A phenylalanine on one of the target's helices was the most distinctive residue at this site, with several of the binder's methionines gathered around its ring. The target was RsmD, the bacterial 16S rRNA (guanine(966)-N(2))-methyltransferase, and the binder was a 65-residue helical minibinder. All structures here were modeled rather than measured, so every effect on binding is a prediction.

Target sequence: MSIRISGGRFKGQLIGSPQAANGVRPTTERVKLAIFSILRTCSVQDKSVLDLYSCTGALGLEAISRGAATVDMVEKNFKNYKLILENVKKLDVQDVAKVYKSTVKDFLNHINKKYELILVDPPFELNEWESILMNICHRGILNNGGVLVAEHSSGLSLEKKYGELEMSDQRKYGDSLVSFFEVCNG

Starting binder sequence: DEEKRAMFEDMYQHSSEFKELVDRMKREFRRDGGPSPESLRELRELMNDDEEMIRFILAHVRANA

Here is the predicted structure of the unmutated complex.
């Protein structure tokens, strides 16, 4: 199965996607296009990006195609991890894309980097949103002026604020909500 | 092989579950000459039964036990 890069220098290129039997549901092309349309170039160009629950790397690789300086991609499943590595190699972006085989929890507890854009697209059954967002806030992982993008089920209500992270926008796409957070200087 | 070694180092550095398993298997190799059945089962689960990667990890752990 394949996913299409929708914009930037790799527009139209295909990357590998897992079979549906692996229980992975990639972000729809429509939602991905919407996220990057809302973010605008200034939120992506030359920025450091974190892609949590990366799955195929679709969001992180889209960010690189659109001019991100670096992308760190986190995926716990070994088959998906290998797939992301293959996609990174296919696009020849190994020098700016790093793939971590890790749970998001372990990654966030051990990383000593800060990011200007954080993309969070977990399985819809995830019930750890507060824990993840509070960890990102408390660890200062999102830079001031940075953006965190959370894709979640429309049946799930995220809070407007998690510590210093404050929701600045929210958009609905079918059964999905995309929530945008920024650091609030309280 | 270079790719498998790179994957091993990444997992050892960034996955606490993998690190704990590897460290336990090192002790088991020293004590018993090989991993316990429980450690093997965990390894297969973590690697989604990727036989080539499992063989690489076991050989690497044995050599460094």
């Amino acid at each position: 199965m394949s996913i299409r890069i929708s914009g930037g220098r790799f527009k139209g290129q295909l990357i590998g996607s897992p079979q549906a039997a692996n229980g992975v549901r990639p972000t729809t092309e429509r939602v991905k296009l919407a996220i990057f349309s809302i973010l605008r170039t200034c939120s992506v160009q030359d920025k450091s990006v974190l892609d949590l629950y990366s799955c195929t790397g679709a969001l992180g690789l889209e960010a690189i195609s659109r001019g991100a300086a670096t992308v760190d991609m986190v995926e716990k499943n070994f088959k998906n991890y290998k797939l992301i590595l293959e996609n990174v190699k296919k696009l020849d972006v190994q020098d700016v894309a790093k793939v971590y085989k890790s749970t998001v929890k372990d990654f966030l507890n051990h990383i000593n980097k800060k990011y200007e854009l954080i993309l969070v697209d977990p399985p819809f059954e995830l019930n750890e949103w507060e824990s993840i967002l509070m960890n990102i806030c408390h660890r200062g992982i999102l830079n001031n002026g940075g953006v965190l993008v959370a894709e979640h089920s429309s049946g799930l209500s995220l809070e407007k604020k998690y510590g210093e992270l404050e929701m600045s926008d929210q958009r609905k796409y079918g059964d999905s909500l995309v929530s945008f957070f920024e650091v609030c200087n309280g | 092989d270079e790719e498998k070694r790179a994957m091993f180092e990444d997992m050892y550095q960034h996955s606490s579950e993998f690190k704990e398993l590897v460290d336990r298997m090192k002790r088991e190799f020293r004590r018993d000459g090989g991993p316990s059945p429980e450690s093997l089962r965990e390894l297969r689960e973590l690697m989604n039964d990727d036989e080539e990667m499992i063989r690489f990890i076991l050989a690497h752990v044995r050599a460094n036990a």

That phenylalanine was target Phe78, and in the starting model it was surrounded by binder Met7, Met11, Met47, Asp50 and Met53. The binder's first helix ran past target Tyr81, Lys82 and Leu85 to a strand carrying Tyr100 and Lys101. At one end of the interface, binder Ser16 hydrogen-bonded to target Asp106, and at the other, binder Asn48 held the backbone of target Phe78 and Lys79. Each variant made one substitution in the current lead, meaning the best design up to that point, and was compared with it.

The first variant changed binder His14 to Trp. The histidine sat in the first helix and rested against target Tyr100. This substitution was predicted to be severely damaging, and the starting design remained the lead. The variant could not be placed reliably on the target, so there were no new contacts to read. The larger indole may have been hard to accommodate in this particular sequence, but that is a guess.

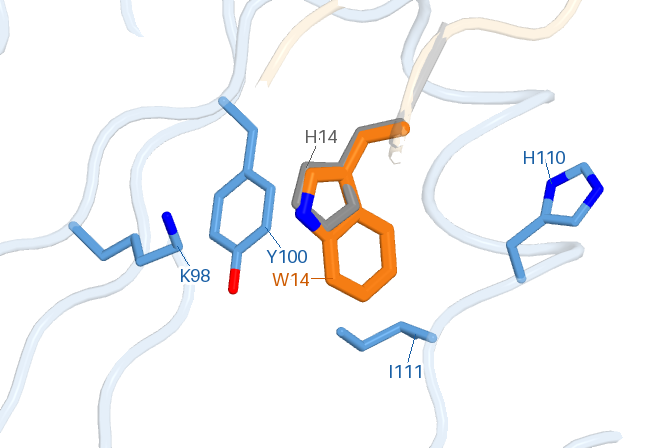
His14 to Trp overlaid on the earlier design's pose near target Lys98, Tyr100, His110 and Ile111, with the old side chain in gray, the new one in orange and target residues in blue. Each close-up shows one of several predicted models, with close polar atoms joined by dashes; the text follows the consensus of the predictions, so the two can differ.

Also in the first helix, binder Asp10, which hydrogen-bonded to target Tyr81, was changed to Leu. The prediction was again strongly damaging, with no dependable binding pose. Leucine is close to aspartate in size and shape, but its side chain cannot form hydrogen bonds, which suggests that this spot needed a polar group.

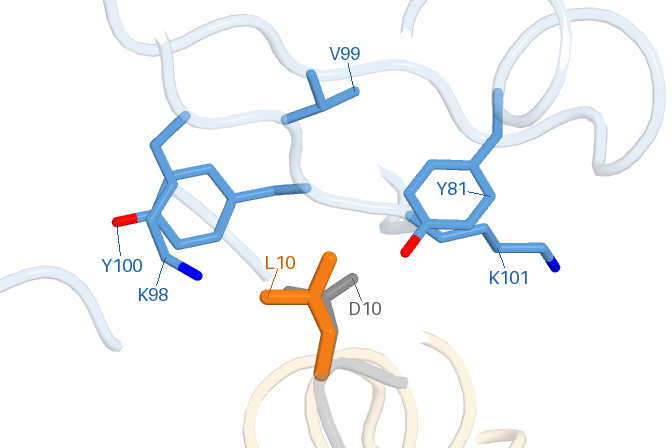
Asp10 to Leu overlaid on the earlier pose, beside target Tyr81 and the stretch from Lys98 to Lys101.

Next came binder Asp50 to Asn, in the loop between the third and fourth helices. The aspartate lay against target Phe78 and formed a salt bridge with target Lys82. Small as the change was, it was predicted to be highly damaging, and the model no longer settled on a convincing complex. Asparagine keeps the shape while removing the charge, so the lost pairing with Lys82 was the likely cause.

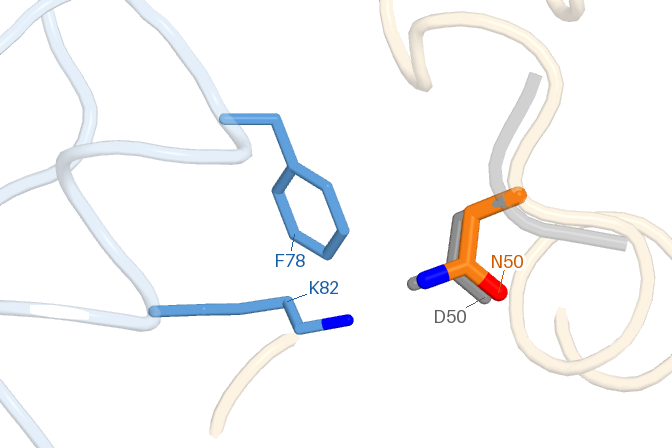
Asp50 to Asn overlaid on the earlier pose, with target Phe78 and Lys82.

Binder Glu17 to Lys reversed a charge in the second helix, where the glutamate only grazed target Asp106. This was predicted to be very damaging, leaving the binder's position uncertain. A lysine near an aspartate sounds attractive, and the original contact does not explain the result. Possibly the added positive charge was unwelcome on a binder facing so many target lysines.

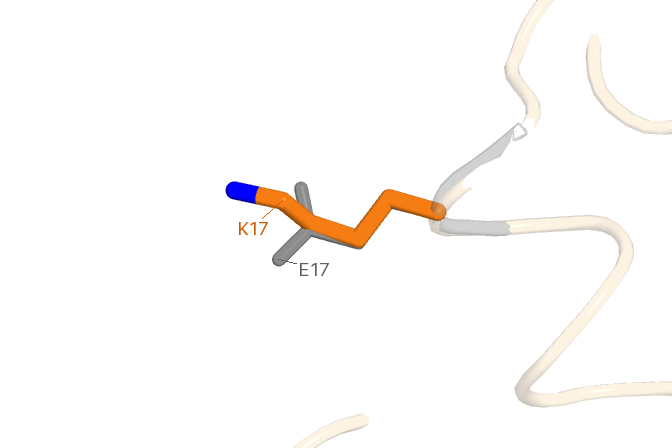
Glu17 to Lys overlaid on the earlier pose, with no target residue near enough to draw.

In the short loop after the first helix, binder Ser15 was changed to Asp. The serine made only glancing contact with target Lys101 and Asp106. The substitution was predicted to be advantageous, and this variant became the current lead. Asp15 formed a salt bridge with Lys101, and farther away binder Glu3 gained one with target Lys89. The new carboxylate also sat close to the like charge of Asp106, but the favorable pairings apparently outweighed that repulsion.

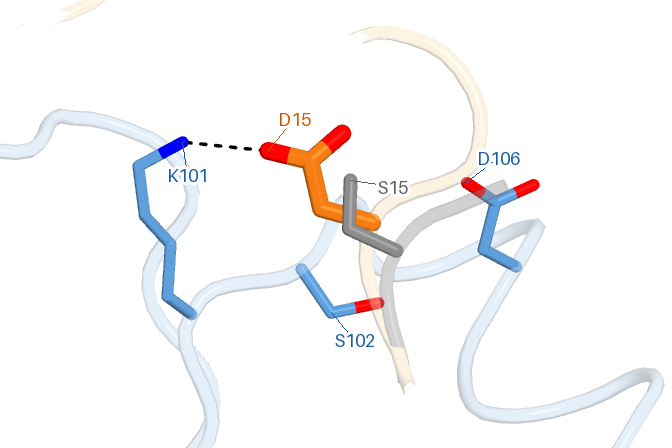
Ser15 to Asp, with target Lys101, Ser102 and Asp106.

Binder Asp50 to Asn was then tried in the new lead, where the aspartate still touched target Phe78 and paired with Lys82. Once more the change was predicted to be severely damaging, and no trustworthy pose emerged. The salt bridges gained elsewhere evidently could not substitute for a charge at this position.

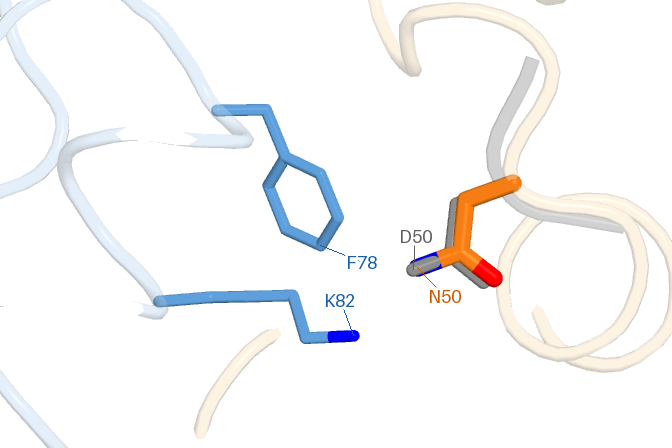
Asp50 to Asn in the Asp15 design, overlaid on that design's pose beside target Phe78 and Lys82.

Binder His14 to Trp was also repeated with Asp15 present. Here the histidine lay against target Tyr100, and its backbone hydrogen-bonded to target Ser102. This time the substitution was predicted to be strongly advantageous, and the variant took over as the current lead. Trp14 kept both interactions and extended to target Phe107, His110 and Ile111, a largely aromatic and hydrophobic patch well suited to a broad indole ring.

The two tryptophan variants differed only at position 15, so the opposite predictions depended on that neighbor. One plausible reading is that Asp15 secured this end of the helix well enough for the larger ring to settle in. A substitution that scores poorly in one sequence can deserve another look once its surroundings have changed.

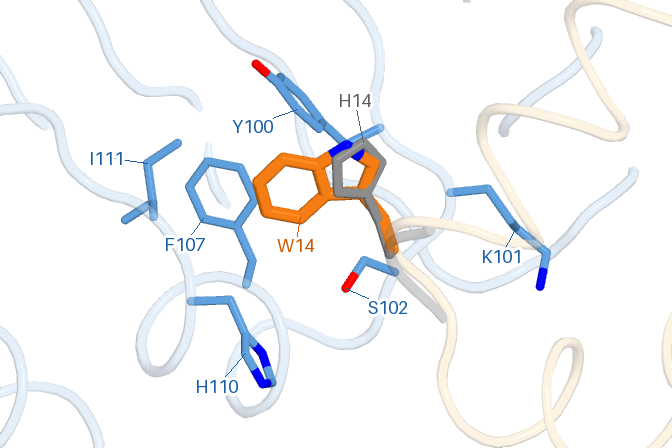
His14 to Trp in the Asp15 design, with target Tyr100, Lys101, Ser102, Phe107, His110 and Ile111.

The next variant changed binder Glu42 to Ala in the third helix, where the glutamate had no consistent contact with the target. It was predicted to be damaging and was not carried forward. The alanine made no contact either, so the interface offers no explanation. The glutamate may have contributed through the binder's own fold or its overall charge.

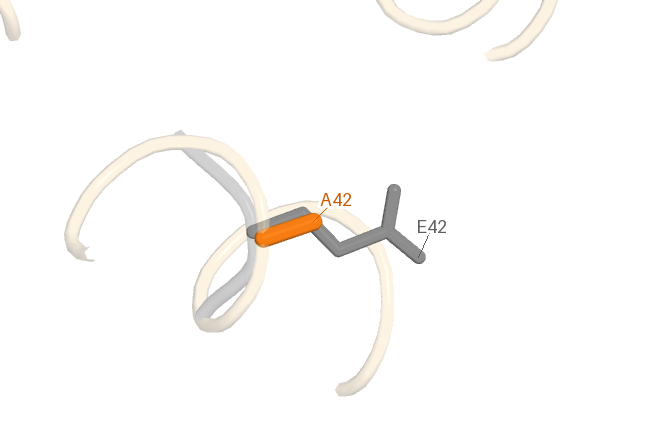
Glu42 to Ala, with no target residue close enough to show.

Binder His60, in the fourth helix and also without a lasting target contact, was changed to Tyr. This was predicted to be tolerated, with essentially no difference from the current lead, which kept its histidine. The tyrosine found no partner on the target, presumably leaving the larger ring nothing to add.

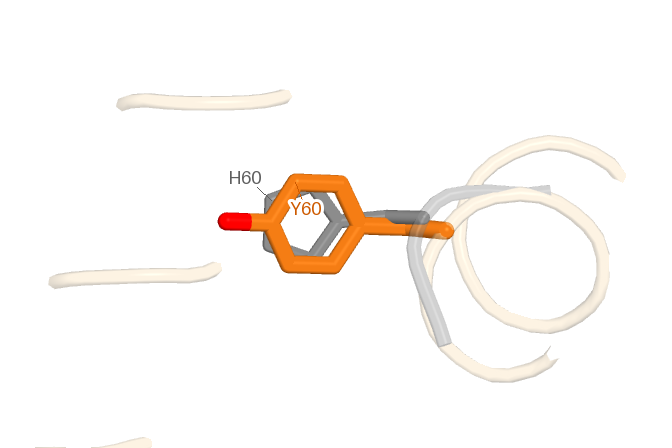
His60 to Tyr, with no target residue within drawing range.

Binder Asn48 to Asp altered the loop following the third helix. The asparagine hydrogen-bonded to the backbone of target Phe78 and Lys79 and also leaned against Lys79. The prediction was that this would be tolerated, with no real gain, so Asn48 stayed. Asp48 still touched Lys79 but lost the backbone hydrogen bonds. A negative charge near the lysine may have offset that loss, although no salt bridge appeared.

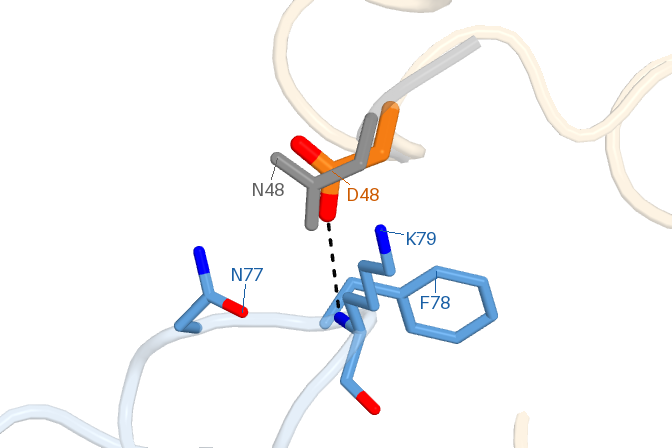
Asn48 to Asp, with target Asn77, Phe78 and Lys79.

Position 10 came up again with binder Asp10 to Asn. In the current lead, the aspartate packed against target Tyr81 and hydrogen-bonded both to it and to the backbone of target Lys101. The substitution was predicted to be advantageous and was carried forward as the new lead. Asn10 gave up the hydrogen bond to Tyr81 but still rested on it, and now bonded to the backbone of both Val99 and Lys101. Binder Met7 also packed against target Lys82, as it had in the starting model. An amide can both donate and accept hydrogen bonds, which probably suited the exposed NH and carbonyl groups of the strand better than a carboxylate, which only accepts.

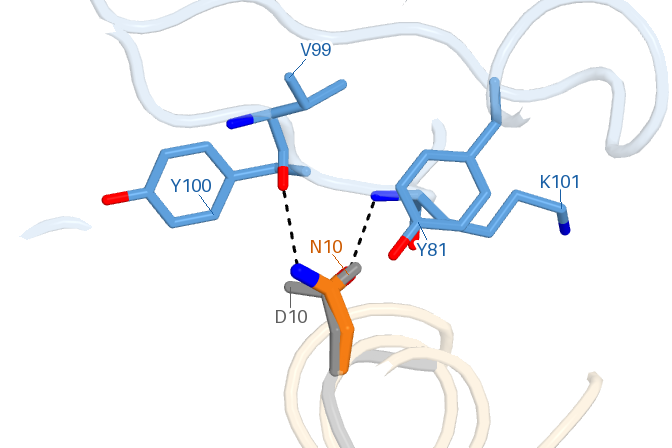
Asp10 to Asn, with target Tyr81, Val99, Tyr100 and Lys101.

Its neighbor, binder Glu9, had no regular contact with the target and was changed to Asp. This proved neutral, a substitution predicted to be tolerated, and the lead was unchanged. Asp9 did not engage the target either, and since the charge was preserved, the shorter side chain probably mattered little.

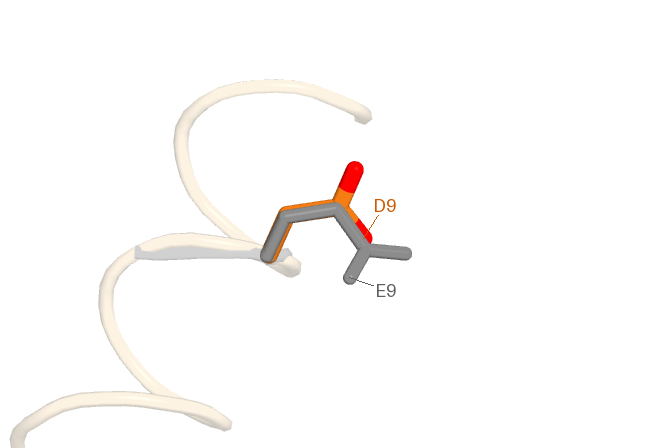
Glu9 to Asp, with no target residue nearby to draw.

Binder Asp15 to Glu lengthened the side chain that paired with target Lys101 and sat near Asp106. It was predicted to be damaging, so the aspartate was retained. Glu15 kept the salt bridge, added contact with target Ser102 and was no longer close to Asp106, so the contacts alone do not account for the decline. The shorter, less flexible aspartate may simply have fitted this tight loop better.

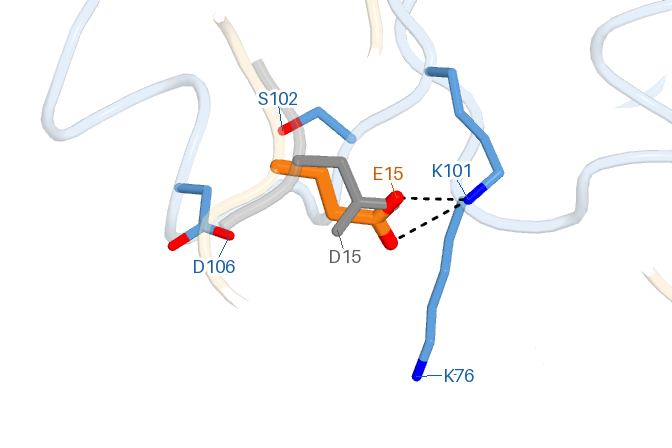
Asp15 to Glu, with target Lys76, Lys101, Ser102 and Asp106.

Another variant changed binder Asn10 to Glu, replacing the residue that lay against target Tyr81 and bonded to the backbone of Val99 and Lys101. The effect was predicted to be damaging, and Asn10 stayed. Glu10 still touched Tyr81 but made neither backbone bond. Taken with the leucine and aspartate results, this suggests that polarity alone was insufficient: the side chain also had to be short enough to meet the strand, ideally with an amide.

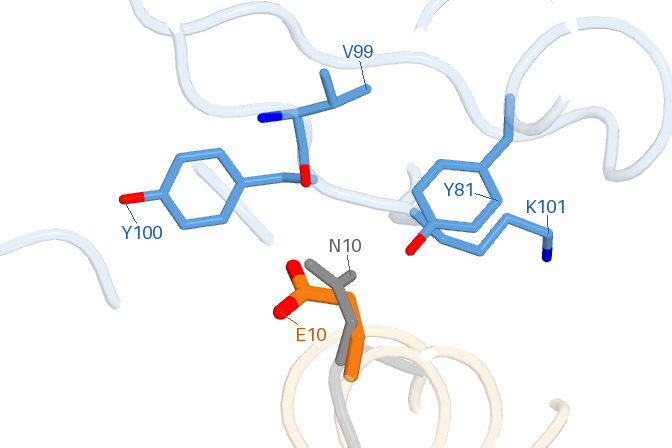
Asn10 to Glu, with target Tyr81, Val99, Tyr100 and Lys101.

Binder Met11, which packed against target Phe78 and Lys101 from the first helix, was changed to Tyr. This substitution was predicted to be highly damaging and was dropped. Tyr11 touched Lys101 and even hydrogen-bonded to it, but the contact with Phe78 disappeared, as did the distant salt bridge between binder Glu3 and target Lys89. The rigid ring probably could not mold itself around Phe78 as methionine did, and may have shifted the helix.

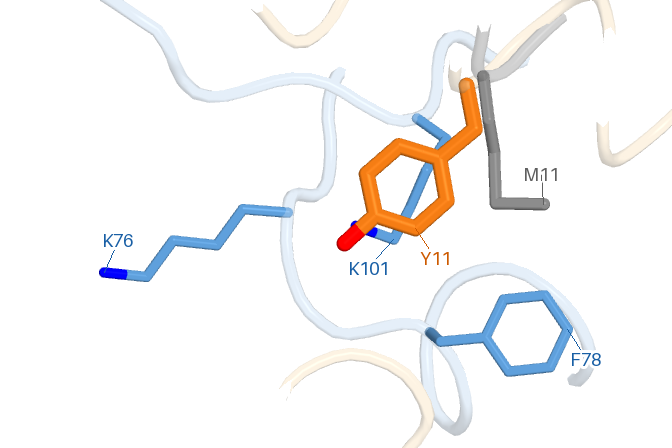
Met11 to Tyr, with target Lys76, Phe78 and Lys101.

Binder Phe8 to Tyr added a hydroxyl to a first-helix residue with no persistent target contact. It was predicted to be tolerated, leaving things much as they were, and the lead kept Phe8. The tyrosine likewise stayed off the target, and the binder apparently had room for the extra group.

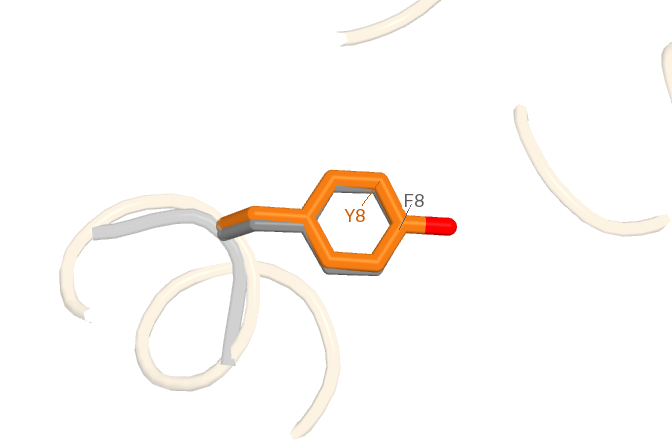
Phe8 to Tyr, with no target residue close enough to appear.

Binder Asp50 to Thr tested a different side chain at the position that touched target Phe78 and paired with Lys82. The change was predicted to be severely damaging, and no reliable complex was obtained. Threonine, like asparagine, is small and polar but uncharged, which strengthened the inference that the carboxylate was what mattered here.

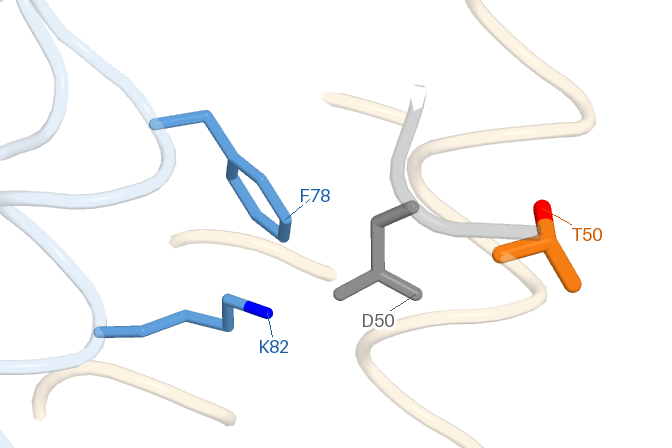
Asp50 to Thr overlaid on the earlier pose, with target Phe78 and Lys82.

The best design overall therefore carried Ser15 to Asp, His14 to Trp and Asp10 to Asn. It was predicted to be a large improvement on the start, with a confidently modeled interface.

Final binder sequence: DEEKRAMFENMYQWDSEFKELVDRMKREFRRDGGPSPESLRELRELMNDDEEMIRFILAHVRANA

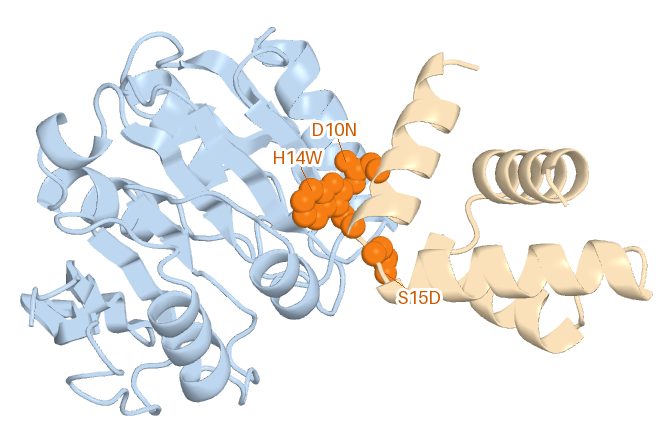
The whole final complex, with the target in pale blue, the binder in pale orange and the side chains that differ from the start as orange spheres.

For this target, the predictions favor flexible hydrophobic side chains around Phe78, supplied here by binder Met7, Met11, Met47 and Met53, although only Met11 was tested. They favor aspartate at binder position 50 to pair with target Lys82, and at 15 to pair with target Lys101. With Asp15 in place, position 14 does best with tryptophan covering target Tyr100, Phe107, His110 and Ile111, while position 10 prefers a short amide that bonds to the backbone of Val99 and Lys101. Binder Glu3, Ser16 and Asn48 complete the modeled interface, with 48 also accepting aspartate.

The predictions argue against neutralizing position 50, putting tyrosine at 11, using leucine or glutamate at 10, or lengthening the acid at 15. Positions with little or no target contact also need care: conservative changes at 8, 9 and 60 made no predicted difference, but replacing the glutamate at 17 with lysine, or the one at 42 with alanine, was disfavored.